Researcher: The target is the cytoplasmic chaperone TorD from Gammaproteobacteria.

Target sequence: MTREEALNTAVKIVGGQTALANALSVKTGRGIRQQHIWNWLNRDGGLPAAYAPLVQSLCEEYGGSISCHDLCPEFYPMGASEPVSAN

Starting nanobody, numbered sequentially along the chain: QVQLVESGGGLVQAGGSLRLSCAASGRTDNILAAGWFRQAPGKEREFVAVVLLLVGRTDYAHSVKGRFTISRDNAKNTVYLQMNSLKPEDTAVYYCAVEYGLDTGGYITYWGQGTQVTVSS

In silico complex, binder last:
């Protein structure tokens, strides 16, 4: 799956681009807006690696599963970190 | 734009230590993450360590946990990799990378040119 597909899966798990932006804003203390999510999906080629662990954790809170590897494979190659982010 | 200057590579005996440095210059006001990767001859590039500056988290590849420490000097915009208890299998070209956030909410990943680390038995 592409980075963009992984981010879109995370958006669906969390309940929309605005919901994801709000949740990330709470977790980081930064003003993350729906437009940032849209840009990541449509212009930037995926989620910034800095947010990957937060998005993984948020998806787990919503009962879903998307890994740092799925979101940012260049920073989190499969099998590079142990334990592998999953569940 | 961000320029990365790597230093600290070299030849060291097994069991020894090295400290790699990656100095960032240019637009450094919104670096989101910084990390180290390595590539040995005939192998794929592999993740070594990252510091995620938004949340203050560090992560390491399993093969280096307990031996390597990533750290940052905020005043100097420099990221370090302290490598202890070095093994011959740590021999590789080590690359620094940073993720820089743009005002539009986008980001750019910058890579250094790499520094050679050679660990002799």
């Amino acid at each position: 799956m592409t980075r963009e597909e992984a981010l879109n899966t995370a958006v669906k798990i969390v309940g929309g681009q605005t919901a994801l932006a709000n949740a990330l804003s709470v977790k980081t203390g930064r003003g993350i807006r729906q437009q940032h999510i849209w840009n990541w999906l449509n212009r930037d080629g995926g989620l910034p690696a800095a947010y990957a662990p937060l998005v993984q954790s948020l998806c787990e809170e919503y009962g879903g599963s998307i890994s740092c590897h799925d979101l940012c494979p260049e920073f989190y190659p499969m099998g590079a970190s142990e334990p592998v982010s999953a569940n | 734009q961000v320029q990365l200057v790597e230093s600290g590579g070299g030849l060291v005996q097994a069991g020894g230590s090295l400290r790699l440095s990656c100095a960032a210059s240019g637009r450094t006001d919104n670096i989101l993450a910084a990390g180290w990767f390595r590539q040995a001859p005939g192998k794929e590039r592999e993740f070594v360590a990252v510091v995620l500056l938004l949340v203050g988290r560090t992560d390491y590849a399993h093969s280096v946990k307990g031996r390597f420490t990533i750290s940052r000097d905020n005043a100097k915009n420099t990221v370090y990799l302290q490598m202890n208890s070095l093994k011959p299998e740590d021999t590789a070209v080590y690359y620094c990378a940073v993720e820089y956030g743009l005002d539009t909410g986008g980001y750019i990943t910058y890579w250094g040119q790499g520094t050679q680390v050679t660990v002799s038995s």

Modeller: All structures and binding effects here are computed predictions, not experimental measurements.

Researcher: What happens when we mutate the binder's glycine 105 to tyrosine, in CDR3?

Modeller: Predicted affinity is higher. Glycine offers only a backbone hydrogen bond to the target's Trp40. Tyrosine packs against the target's Arg33, Gln35 and His36, while its backbone bonds to Asn39, so the ring probably covers surface that glycine leaves unused. This variant becomes the parent sequence.

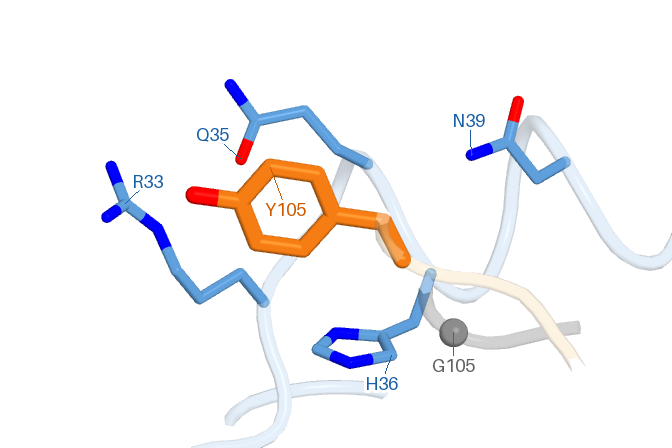
Glycine 105 to tyrosine near Arg33, Gln35, His36 and Asn39, with the old side chain gray, the new one orange and target residues blue. Only one of the repeated predictions is pictured each time, with dashes for its possible hydrogen bonds; a bond that most other predictions lack is treated as absent in the text.

Researcher: And the binder's leucine 54 to valine, in CDR2?

Modeller: Predicted binding is much stronger. Leucine rests against the target's Arg30 and Tyr51; valine keeps those and adds Thr28 and Ala50, although the binder's Asn30 loses its hydrogen bond to Arg30. The shorter branched side chain may seat more snugly. The mutation joins the parent sequence.

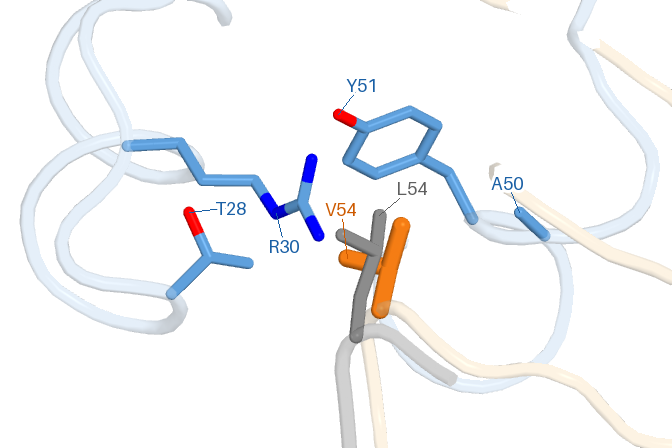
Leucine 54 to valine among the target's Thr28, Arg30, Ala50 and Tyr51.

Researcher: What about leucine 52 to glutamate, in the same loop?

Modeller: It underperforms badly in silico and is discarded. Leucine lies against the target's Ala50 and Pro53, whereas glutamate keeps only Ala50, and the binder's nearby Val54 and Val55 lose packing too. A charge is probably costly on this nonpolar patch.

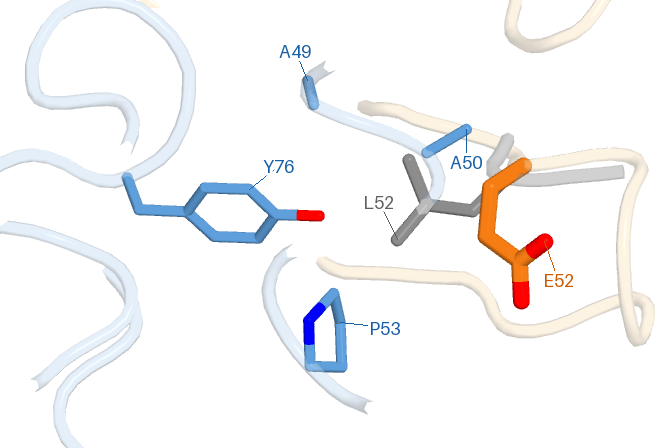
Leucine 52 to glutamate beside the target's Ala50 and Pro53.

Researcher: Suppose we combine alanine 33 to leucine, in CDR1, with tyrosine 105 to glycine?

Modeller: Predicted affinity is lower, so the parent sequence stays. Leucine extends alanine's contact with the target's Ala50 to Ala49 and Phe75, but glycine gives up the packing on Arg33, Gln35 and His36, and the pose shifts. Losing the previously helpful ring is a plausible cause, though the pair doesn't separate the effects.

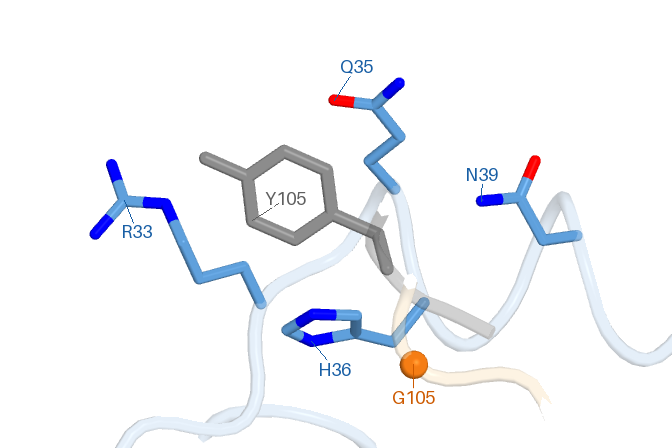
Tyrosine 105 to glycine near the target's Arg33, Gln35 and His36.

Researcher: How does glycine 106 to tryptophan fare, in CDR3?

Modeller: Predicted binding is far weaker, and we keep glycine. It only grazes the target, while tryptophan packs against the target's Asn39, Arg43 and Asp44. Those added contacts don't explain the drop; perhaps such a bulky ring suits this polar spot poorly.

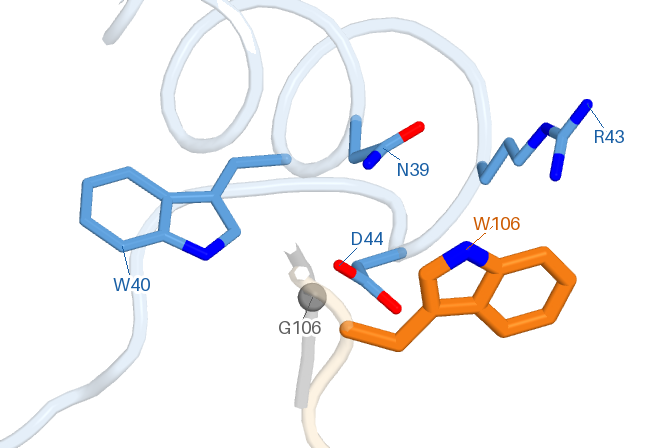
Glycine 106 to tryptophan by the target's Asn39, Arg43 and Asp44.

Researcher: What of leucine 52 to glutamine together with glutamate 99 to serine, in CDR3?

Modeller: The pair is rejected, with much lower predicted affinity. No reliable binding arrangement emerges. In the parent sequence, Leu52 covers the target's Ala50 and Pro53, while Glu99 packs on Pro48 and Ala49 and hydrogen bonds to the backbone of Ala49 and Ala50. Either replacement could be responsible.

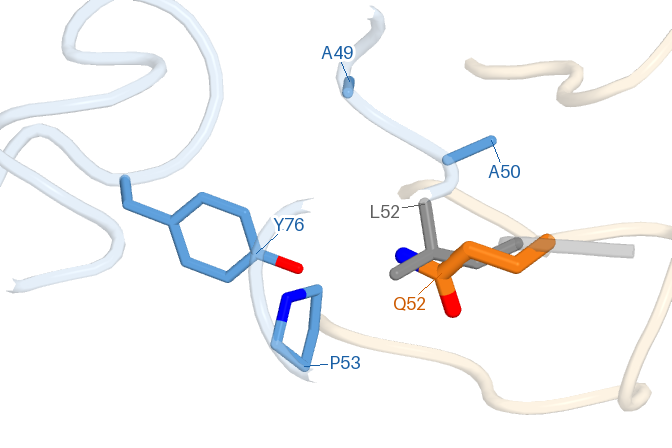
Leucine 52 to glutamine, laid onto the parent sequence's pose near the target's Ala50 and Pro53.

Researcher: And glycine 106 to aspartate?

Modeller: Predicted affinity is about the same, so it isn't adopted. Unlike glycine, aspartate hydrogen bonds to the target's Asn39 and forms a salt bridge with Arg43, but it also sits near the like charge of Asp44. The binder's framework Phe47 loses contact with the target's Phe75 and Pro77. Gains and losses may cancel.

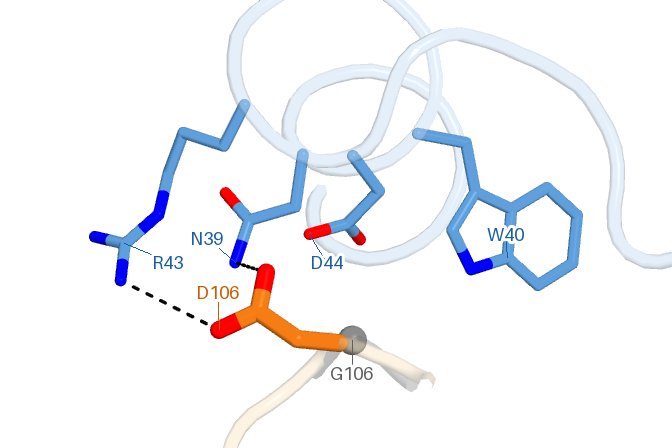
Glycine 106 to aspartate among the target's Asn39, Arg43 and Asp44.

Researcher: What if CDR2 takes both valine 50 to serine and valine 55 to phenylalanine?

Modeller: That variant underperforms by a wide margin in silico and is set aside. Val50 packs on the target's Phe75, whereas serine merely brushes Tyr76. Position 55 leaves the target's Leu54 for Thr28. Lost hydrophobic packing is a likely cause, but neither mutation can be singled out.

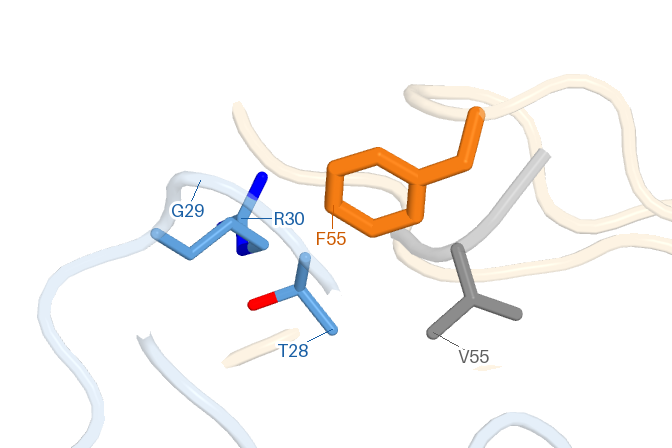
Valine 55 to phenylalanine near the target's Thr28 and Arg30, with the old binder laid onto the new pose.

Researcher: How about leucine 52 to asparagine?

Modeller: Predicted binding is essentially unchanged, and leucine stays. Asparagine gives up the target's Pro53 but still touches Ala50 and hydrogen bonds to its backbone, which may compensate. The position evidently tolerates this short, neutral polar group better than the longer, charged glutamate.

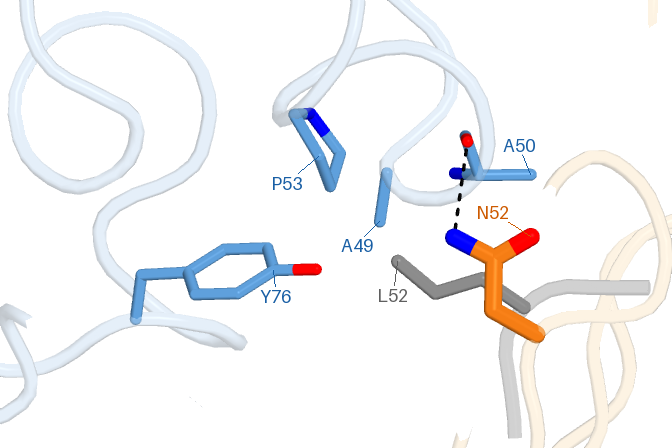
Leucine 52 to asparagine beside the target's Ala50 and Pro53.

Researcher: What does threonine 104 to aspartate do in CDR3?

Modeller: It performs on a par with the parent sequence in silico and isn't kept. The backbone hydrogen bond to the target's Asn39 remains, while the one to Arg43 gives way to a salt bridge. The binder's Tyr105 loses its own bond to Asn39, so this looks like an even trade.

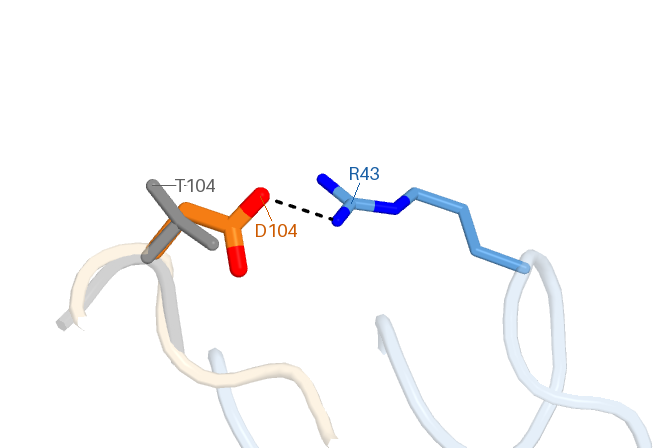
Threonine 104 to aspartate beside the target's Arg43.

Researcher: And tyrosine 107 to valine, further along that loop?

Modeller: Predicted affinity is far lower, so tyrosine stays. It packs against the target's Trp40, Asp44, Leu47 and Pro48 and hydrogen bonds to Arg3 and the backbone of Gly46. With valine, the binder cannot be placed with confidence, suggesting that the ring is an anchor.

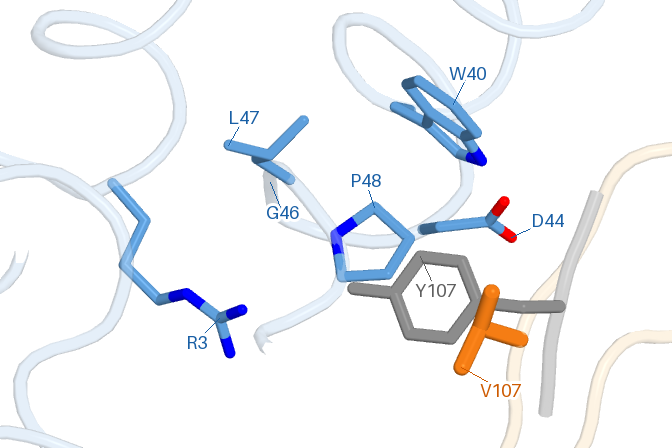
Tyrosine 107 to valine near the target's Arg3, Trp40, Leu47 and Pro48.

Researcher: What about tyrosine 105 to phenylalanine?

Modeller: There is no real change in predicted binding, and the parent sequence stands. Phenylalanine loses the target's Arg33 but retains the packing on Gln35 and His36 and the backbone bond to Asn39. The ring seems to matter more than its hydroxyl.

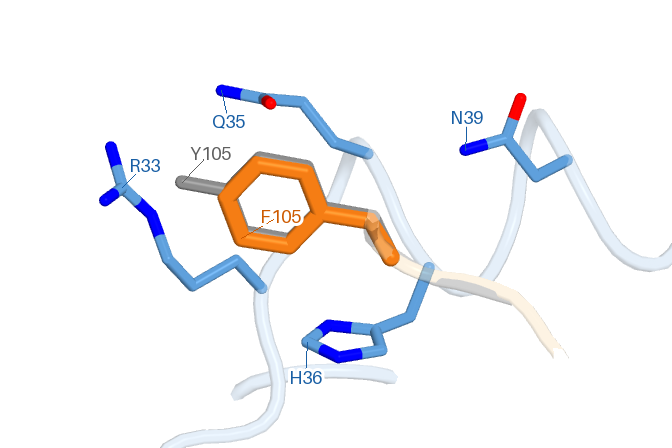
Tyrosine 105 to phenylalanine by the target's Arg33, Gln35 and His36.

Researcher: And isoleucine 31 to valine, in CDR1?

Modeller: Predicted affinity holds level, so we retain isoleucine. It only skims the target's Arg30, and valine makes no lasting contact, so there is probably little to lose.

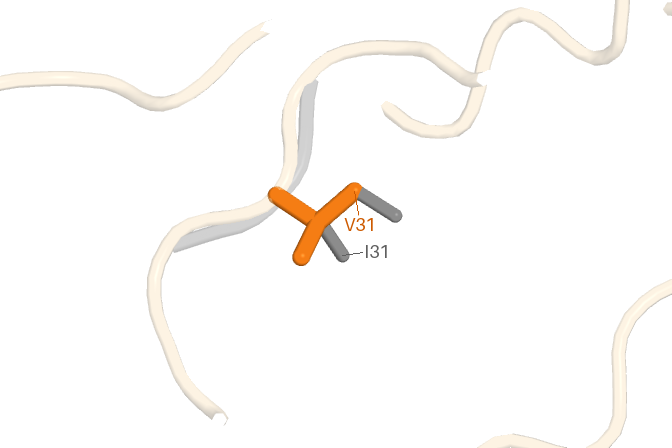
Isoleucine 31 to valine, with no target residue close enough to draw.

Researcher: Suppose glutamate 99 to phenylalanine accompanies threonine 104 to aspartate?

Modeller: Predicted binding is much weaker, and both are dropped. The model finds no dependable pose. Since aspartate 104 is neutral alone, suspicion falls on phenylalanine, which cannot replace glutamate's hydrogen bonds to the backbone of the target's Ala49 and Ala50.

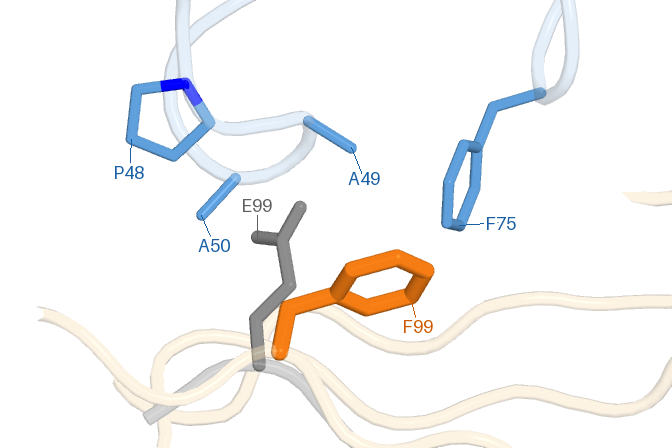
Glutamate 99 to phenylalanine, laid onto the parent sequence's pose near the target's Pro48, Ala49 and Ala50.

Researcher: How does leucine 32 to phenylalanine fare, in CDR1?

Modeller: It underperforms heavily in silico and isn't carried forward. Leucine makes only glancing contact with the target's Arg30, Pro48 and Ala50, while phenylalanine packs on Pro48 and Tyr51. The contacts don't account for the loss.

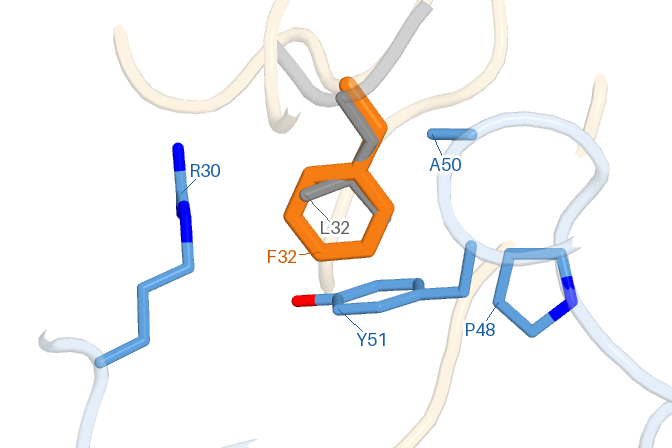
Leucine 32 to phenylalanine near the target's Pro48 and Tyr51.

Researcher: What about alanine 33 to leucine with aspartate 59 to asparagine, in CDR2?

Modeller: Predicted affinity is higher, and both enter the parent sequence. Leucine again reaches beyond the target's Ala50 to Ala49 and Phe75. Asparagine loses aspartate's hydrogen bond to the target's Tyr76 but still packs there and adds Pro83. Fuller nonpolar packing may help, though the credit belongs to the pair.

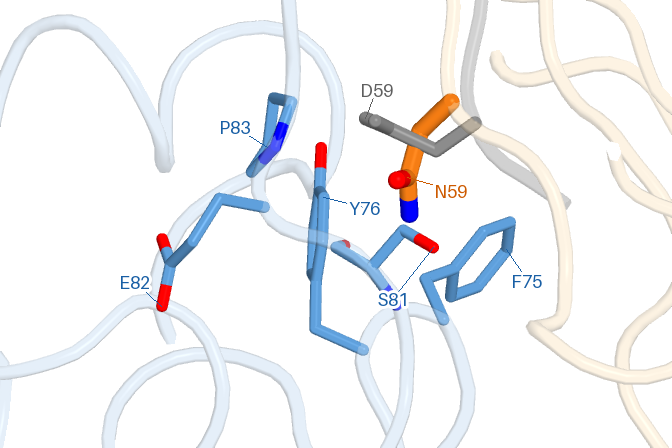
Aspartate 59 to asparagine near the target's Tyr76 and Pro83.

Researcher: And tyrosine 107 to phenylalanine?

Modeller: The two are comparable in silico, so tyrosine remains. Phenylalanine forfeits the hydrogen bonds to the target's Arg3 and the backbone of Gly46 and Leu47, yet still packs on Trp40, Asp44, Leu47 and Pro48. Set beside the valine variant, this suggests the ring does most of the work.

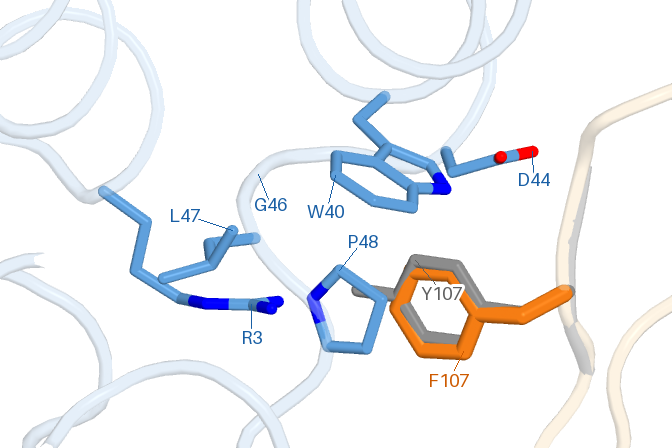
Tyrosine 107 to phenylalanine among the target's Arg3, Trp40, Leu47 and Pro48.

Researcher: What happens with leucine 52 to tyrosine plus tyrosine 105 to asparagine?

Modeller: Predicted binding is far weaker, and neither is kept. No trustworthy pose is found. Tyrosine might crowd the target's Pro53, where leucine sits, and asparagine removes the ring lying against Gln35 and His36. Their effects can't be separated.

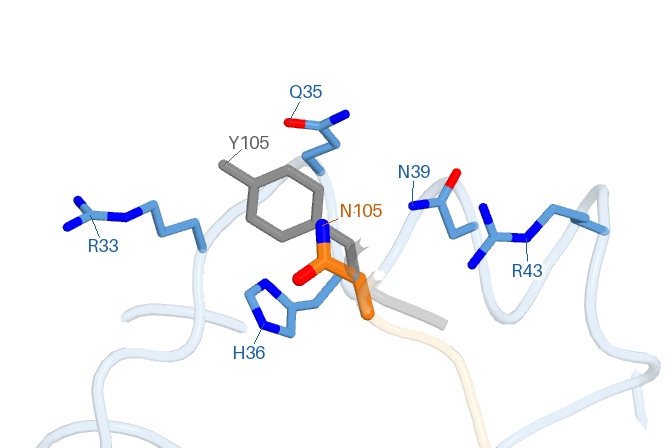
Tyrosine 105 to asparagine near the target's Gln35 and His36.

Researcher: And glycine 56 to valine, in CDR2, with glutamate 99 to aspartate?

Modeller: Predicted affinity is much lower, leaving the parent sequence in place. Valine loses glycine's backbone hydrogen bond to the target's Ala86. Aspartate keeps glutamate's charge but hardly reaches the target's Ala49, losing the bonds to the Ala49 and Ala50 backbone. It is probably too short, though either mutation could contribute.

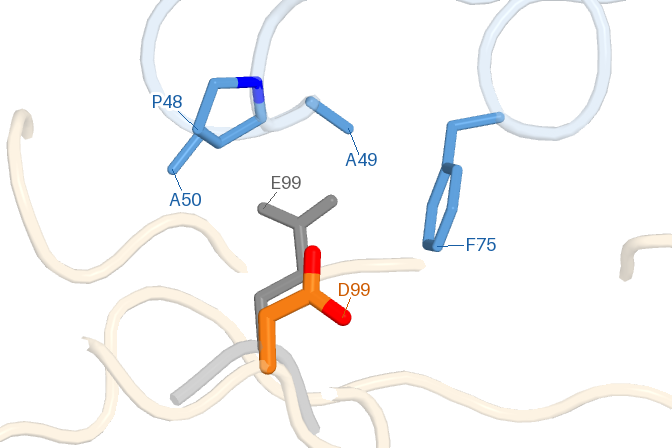
Glutamate 99 to aspartate near the target's Pro48, Ala49 and Ala50.

Researcher: Which design is best overall?

Modeller: The one combining glycine 105 to tyrosine, leucine 54 to valine, alanine 33 to leucine and aspartate 59 to asparagine. Its predicted binding is far stronger than the starting nanobody's, with a confidently modelled interface.

Its sequence is: QVQLVESGGGLVQAGGSLRLSCAASGRTDNILLAGWFRQAPGKEREFVAVVLLVVGRTNYAHSVKGRFTISRDNAKNTVYLQMNSLKPEDTAVYYCAVEYGLDTYGYITYWGQGTQVTVSS

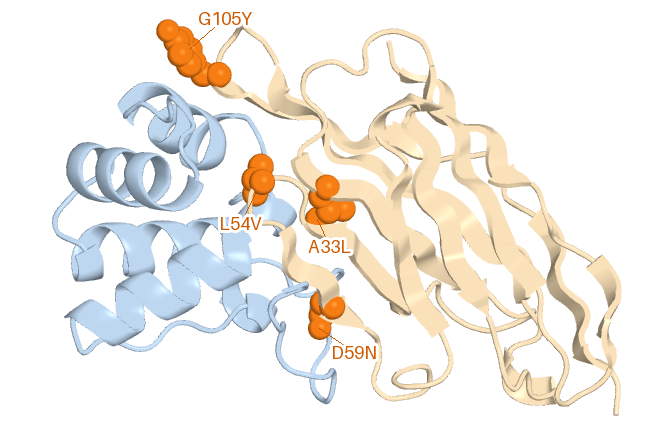
The whole final complex, with the target pale blue, the binder pale orange and side chains that differ from the start as orange spheres.

Researcher: What does this target want from a binder?

Modeller: The predictions favor aromatic rings at binder position 107, against the target's Trp40, Leu47 and Pro48, and at 105, against Gln35 and His36; neither appears to need a hydroxyl. They also favor glutamate at 99, reaching the backbone of the target's Ala49 and Ala50, although it is only ever replaced alongside another mutation.

In CDR2, they favor compact valine at 54 and leucine or asparagine at 52. The target's Phe75 is covered by the binder's hydrophobic Leu33, Phe37, Phe47 and Val50, with Leu33 supported only in combination with Asn59.

They argue against glutamate at 52, bulky rings at 32 or 106, and giving up the ring at 107. Salt bridges from 104 or 106 to the target's Arg43 bring no predicted gain, so an added contact is not by itself an improvement.